# A helical minibinder for an ArsR/SmtB family transcription factor

The starting design is a 92-residue minibinder that lays two helices against its target, an ArsR/SmtB family transcription factor from Actinomycetes.

Target sequence: MVKYMDGLDAVATALAHPGRRQAVTLLGSGPASSSRLAGVLGIGLPAMHKHLAVLTTAGLIESTKAGRVVTHRLLVEPLRRYAGWLAERSAFWNTQLDALADAFAAPAGEPSRAPGDPDGDA

Starting design: DDDDADEERREKLDRLEESAIREFKEKQPRLRRIYRLFLERVEGGDDGDAEENEALFRLLEQMARQIAIDFMTEMVVMTALVNIELAEDDDD

A model of the two together, with the target as the first chain:
Amino acid sequence: MVKYMDGLDAVATALAHPGRRQAVTLLGSGPASSSRLAGVLGIGLPAMHKHLAVLTTAGLIESTKAGRVVTHRLLVEPLRRYAGWLAERSAFWNTQLDALADAFAAPAGEPSRAPGDPDGDA
Amino acid sequence: DDDDADEERREKLDRLEESAIREFKEKQPRLRRIYRLFLERVEGGDDGDAEENEALFRLLEQMARQIAIDFMTEMVVMTALVNIELAEDDDD
């Protein structure tokens, strides 16, 4: 049973897809319907509903229904936490780039350390 | 006082954007240095190192791509947050 669907990993997964980043850009300007989002992304409603489900599961959006129209809006707190995490990740990249440069500059006889995959233990 | 709050939030966004752009720009000299070192290694090495050099080059390209995605995502998220906060305060 999976209990870690509400953390930074869920948000990072949701925002790894460029179409979902475009949806967030649109929703940043105000709430939007499923059909408006699908139109901007150039995809059908079934595909858009899959993206909306990922965003909802990550806790990034909430949806309200008025009559037949479903309107989606961004939730502020998960975005704020993720922005803070991206700022820390910038320092991680500096460290990884410095390590890679050291690997290229090191004499051949010394142990070298390849940069690791940044899977985000924090 | 609503105008003061809006101006204060815009200044916060400007400072955050300037900081994010500065940090992204600081990565460019690191990437250039690594790329130069990589080219010197390729030109100075023997044929026995070719597979390792290709693997390191692919890692560099993957890291540069992810850095760009992180920066673009950060700008999207920050812009959305400021727009939402401005809209919430304008509902007086």

The binder's first helix follows a helical stretch of the target from Ser90 to Phe104. The second runs back past the target's Trp93 and Leu86 toward Leu79, Arg80 and the strand residue Leu74. All structures and binding effects described here are computed, not measured. Each mutant is made from, and compared with, the working design, meaning the best so far.

## 1. R30I/L37F/E88S

Binder Arg30 lies against the target's Asn94 and Leu97 and forms a salt bridge with Asp98. Binder Leu37 touches the target's Ala101 and Phe104, while binder Glu88 grazes Val76. With these replacements, the complex is predicted to form far less readily. The mutant cannot be placed reliably. Losing the salt bridge may contribute, but the three effects cannot be separated.

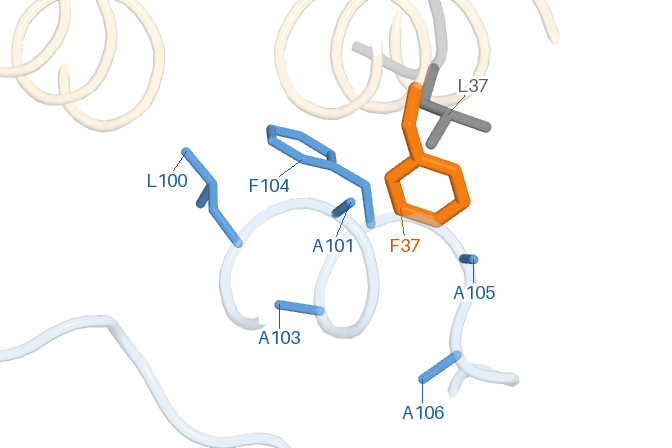
L37F, laid onto the earlier design's pose near target Ala101 and Phe104, with the old side chain gray, the new one orange and target residues blue. Each close-up shows one of several predicted models, with close polar atoms joined by dashes; the discussion ignores those that don't recur across predictions.

## 2. R30V

Here only binder Arg30, the partner of target Asp98, changes. Per the model, R30V probably impairs recognition severely. No dependable binding arrangement emerges. Valine, like isoleucine, is short and uncharged, which suggests that this position needs arginine's reach and positive charge.

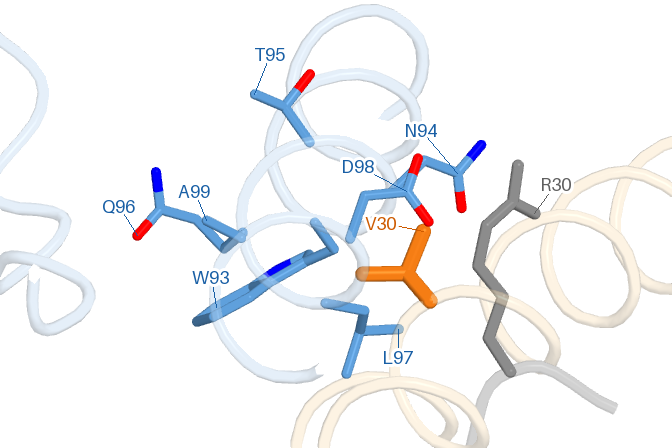
R30V, laid onto the earlier design's pose near target Asn94, Leu97 and Asp98.

## 3. F38D

Binder Phe38 rests against the target's Phe104. For predicted binding, F38D is very harmful. The binder's position becomes uncertain, probably because a carboxylate is costly to shield from water beside a nonpolar ring.

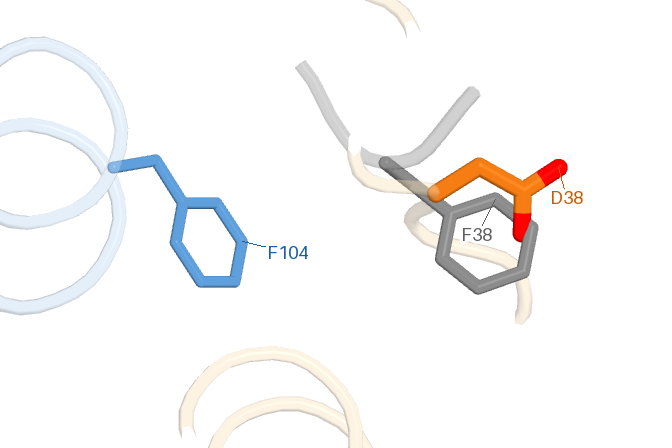
F38D beside target Phe104.

## 4. L37V

Binder Leu37 contacts the target's Ala101 and Phe104. Once L37V is introduced, the modelled interaction weakens. The new contacts cannot be assigned with confidence. Valine may be too short to cover the ring, and its branching near the backbone suits helices poorly.

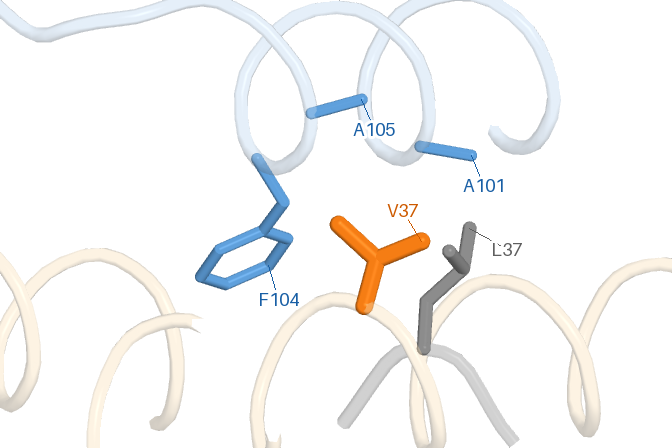
L37V near target Ala101 and Phe104.

## 5. D70Y

Binder Asp70 touches the target's Leu86, forms a salt bridge with Arg89 and hydrogen-bonds to Trp93. Introducing D70Y is expected to lower binding sharply. No trustworthy placement results. Tyrosine removes the charge and adds a bulky ring, and either could disrupt this polar cluster.

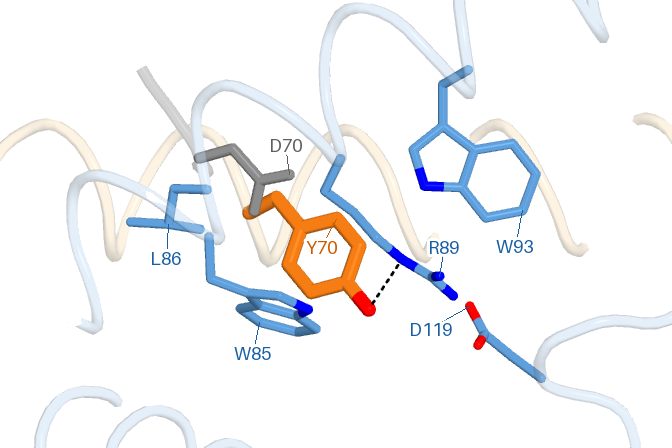
D70Y among target Leu86, Arg89 and Trp93.

## 6. E85W

Binder Glu85 forms a salt bridge with the target's Arg80. If the binder undergoes E85W, the complex should form less readily in the model. The tryptophan makes no lasting contact with the target, so the charge pair appears to be lost without compensation.

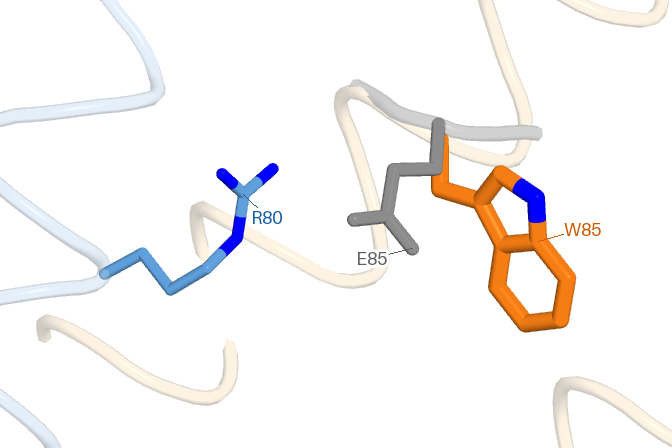
E85W near target Arg80.

## 7. I34F/Q66K/V77G

Binder Ile34 sits among the target's Leu97, Leu100, Ala101 and Phe104. Binder Gln66 touches the target's Trp93, and binder Val77 meets Leu79 and Ala83. Per the model, this combination probably impairs recognition greatly. The binding geometry is unresolved. Glycine gives up nonpolar surface and tends to destabilize helices, though any of the three replacements could be responsible.

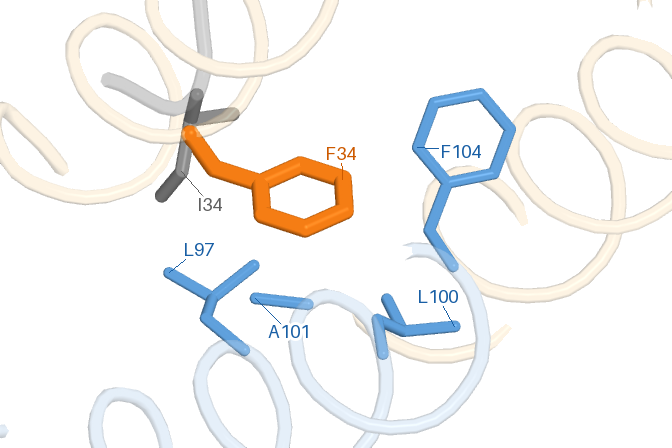
I34F among target Leu97, Leu100, Ala101 and Phe104.

## 8. D4E

Binder Asp4 has no persistent contact with the target. For predicted binding, D4E is essentially inconsequential. The glutamate also stays clear of the target and keeps the same charge, which likely explains the result. The starting design remains the working design.

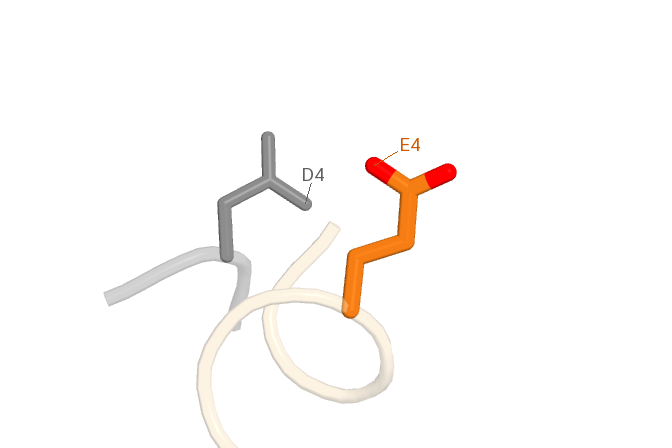
D4E, with no target residue close enough to draw.

## 9. D70Q

This mutant returns to binder Asp70, which engages the target's Leu86, Arg89 and Trp93. Once D70Q is introduced, the computed interaction weakens drastically. Again the complex is poorly defined. Glutamine and tyrosine can both hydrogen-bond, but both are neutral and longer than aspartate, so a compact negative group seems to be what matters.

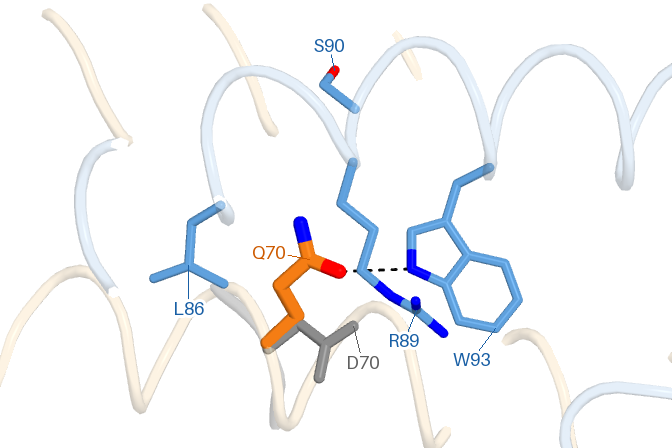
D70Q near target Leu86, Arg89 and Trp93.

## 10. F38L

Binder Phe38, the neighbor of target Phe104, now becomes leucine. Introducing F38L is predicted to raise binding, and this mutant becomes the working design.

Leu38 keeps the contact with target Phe104. Binder Lys27 gains one with the target's Trp93, while binder Leu59, Leu60 and Ile67 lose theirs with the target's Pro115, Leu100 and Leu97, respectively. Taken with F38D, this suggests that the site needs a nonpolar group but not a ring. The contacts do not explain why leucine does better.

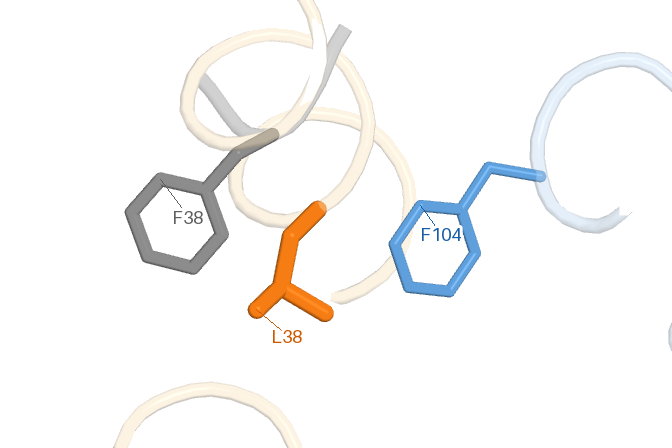
F38L beside target Phe104.

## 11. K27E/R65L/I84L

Binder Lys27 hydrogen-bonds to the target's Ser90 and Asn94 and lies along Trp93 and Leu97. Binder Arg65 has no regular partner on the target, and binder Ile84 touches the target's Leu74 and Val76. With these replacements, the complex is expected to form far less readily. Its arrangement is uncertain. Turning a hydrogen-bond donor into an acidic acceptor at position 27 is a plausible cause, but is not tested alone.

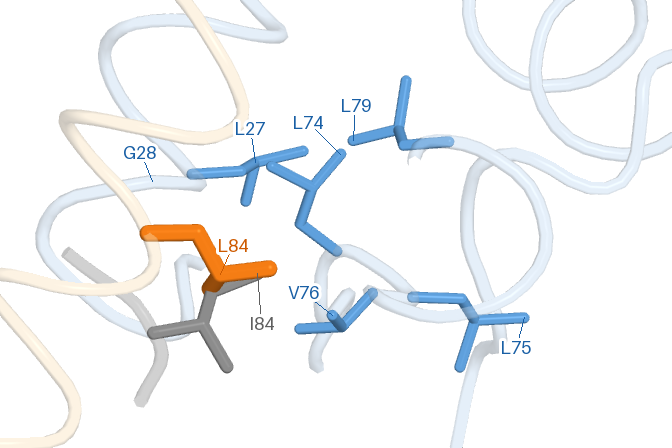
I84L near target Gly28, Leu74 and Val76.

## 12. L37K/L59W/T73Q

Binder Leu37 touches the target's Ala101 and Phe104, binder Leu59 now lacks a stable contact, and binder Thr73 meets the target's Leu15, Tyr82 and Leu86. Per the model, this combination probably enhances recognition greatly. It becomes the working design, retaining F38L.

Lys37 still lies against target Phe104, presumably through its long hydrocarbon stem. Trp59 reaches target Leu100, and Gln73 touches the target's Leu15 and Tyr82, hydrogen-bonding to the latter. Binder Glu23 and Arg30 gain hydrogen bonds to target Asn94, although binder Ile34 leaves target Ala101 and binder Leu56 leaves Phe104. Added nonpolar coverage and hydrogen bonding may both help, and no single replacement can be credited.

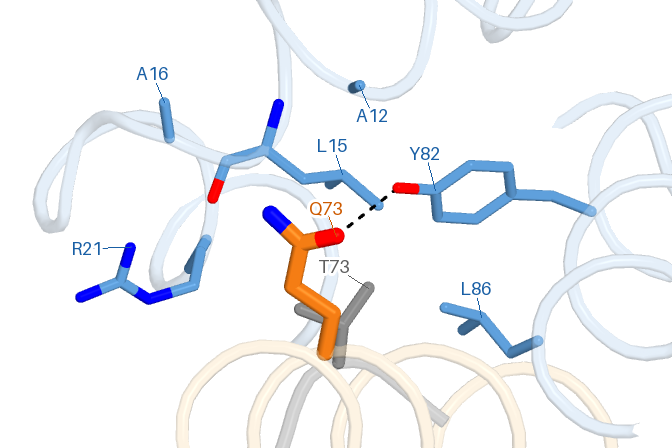
T73Q among target Leu15, Tyr82 and Leu86.

## 13. I67L

Binder Ile67 rests on the target's Trp93. For predicted binding, I67L is very harmful. Leucine only brushes the ring. Binder Glu23 and Lys27 also lose their hydrogen bonds to target Asn94, and binder Glu74 loses touch with target Leu86. The two side chains are isomers, so the position of the branch probably governs the fit.

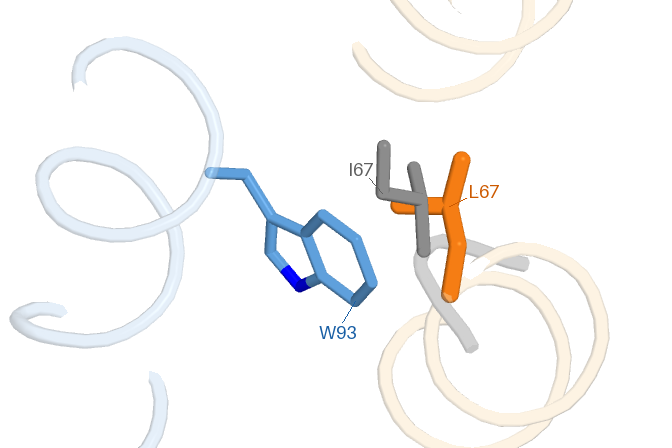
I67L beside target Trp93.

## 14. K27R/I34F/Q66G

Binder Lys27 engages the target's Ser90, Trp93, Asn94 and Leu97. Binder Ile34 touches the target's Leu100 and Phe104, and binder Gln66 touches Trp93. Once these replacements are introduced, the modelled interaction weakens greatly.

Arg27 keeps hydrogen bonds to the target's Ser90 and Asn94 but leaves Trp93, which Gly66 hardly reaches. Phe34 adds contacts with the target's Leu97 and Ala101, yet binder Glu23 and Arg30 lose their bonds to Asn94. Poorer contact around the target's Trp93 and Asn94 may outweigh the additions.

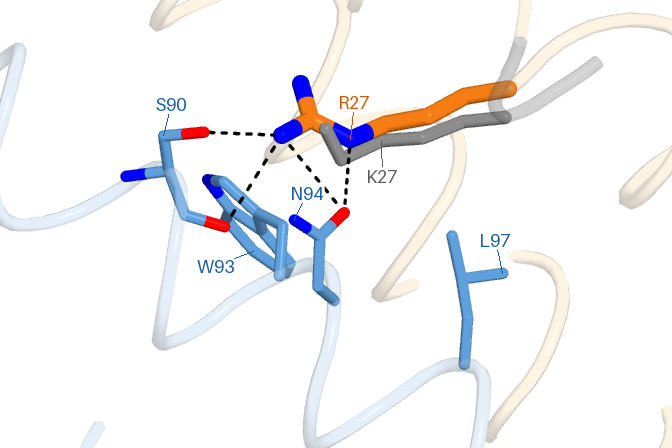
K27R near target Ser90, Trp93, Asn94 and Leu97.

## 15. E26R/K27R/T79S

Binder Glu26 and Thr79 have no consistent contact with the target, whereas binder Lys27 spans its Ser90 to Leu97 stretch. Introducing this set is predicted to lower binding sharply.

Arg26 and Ser79 find no partners, and Arg27 again leaves target Trp93. Binder Glu23 loses its hydrogen bond to target Asn94, and binder Ile84 loses a backbone hydrogen bond to target Gly28. Arginine may fit position 27 less well than lysine, though it is never tested alone.

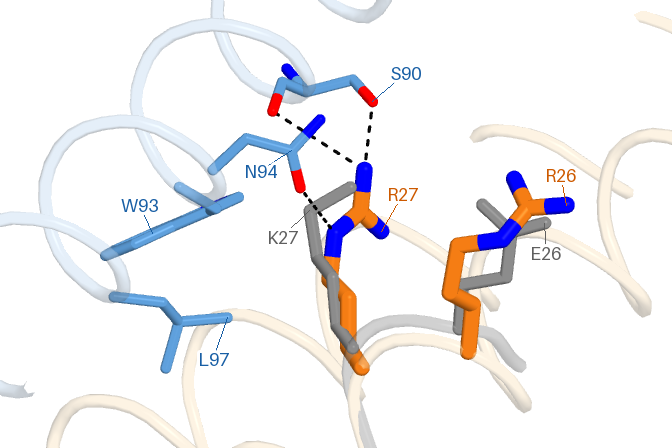
K27R and E26R, with target Ser90, Trp93, Asn94 and Leu97.

## 16. I34F/E52R/M63L

Binder Ile34 touches the target's Leu100 and Phe104, and binder Glu52 makes no sustained contact. Binder Met63 lies among the target's Trp93, Gln96, Leu97 and Leu100. With these replacements, the complex is predicted to form less readily.

Leu63 keeps the same neighbors. Phe34 adds the target's Leu97 and Ala101, and Arg52 reaches the target's Ser112 and the Ala106 backbone. However, binder Glu23, Lys27 and Arg30 each lose a hydrogen bond to target Asn94. The new contacts may come at the expense of that network.

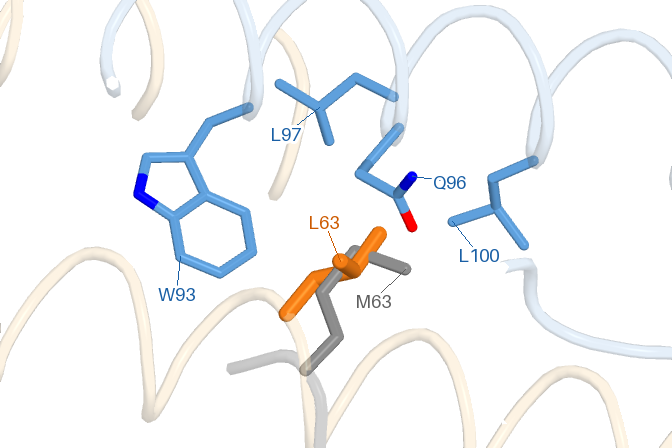
M63L among target Trp93, Gln96, Leu97 and Leu100.

## What the target wants from a binder

The best design overall is mutant 12, which carries L37K/F38L/L59W/T73Q. It is predicted to bind far better than the start, and its interface is modelled with confidence.

Final design: DDDDADEERREKLDRLEESAIREFKEKQPRLRRIYRKLLERVEGGDDGDAEENEALFRWLEQMARQIAIDFMQEMVVMTALVNIELAEDDDD

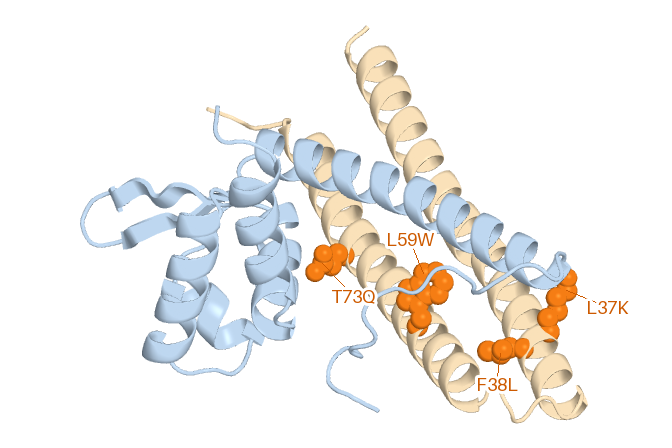
The final complex, with the target pale blue, the binder pale orange and side chains that differ from the start as orange spheres.

The predictions favor charge pairs from binder Arg30, Asp70 and Glu85 to the target's Asp98, Arg89 and Arg80, respectively. They also appear to favor hydrogen bonds from binder Glu23, Lys27 and Arg30 around target Asn94.

Near target Phe104, they favor leucine at binder position 38 and a side chain longer than valine at 37. Target Trp93 is better matched by isoleucine than leucine at binder position 67. Binder Lys37, Trp59 and Gln73 are supported as a set. Binder Ile34, Met63, Val77 and Ile84 supply further nonpolar contact, though their individual importance is untested.

The predictions argue against removing the salt bridges or placing an acid at binder position 38. With less certainty, since these changes appear only in combinations, they disfavor replacing binder Lys27, enlarging Ile34 to phenylalanine or putting glycine into the second helix.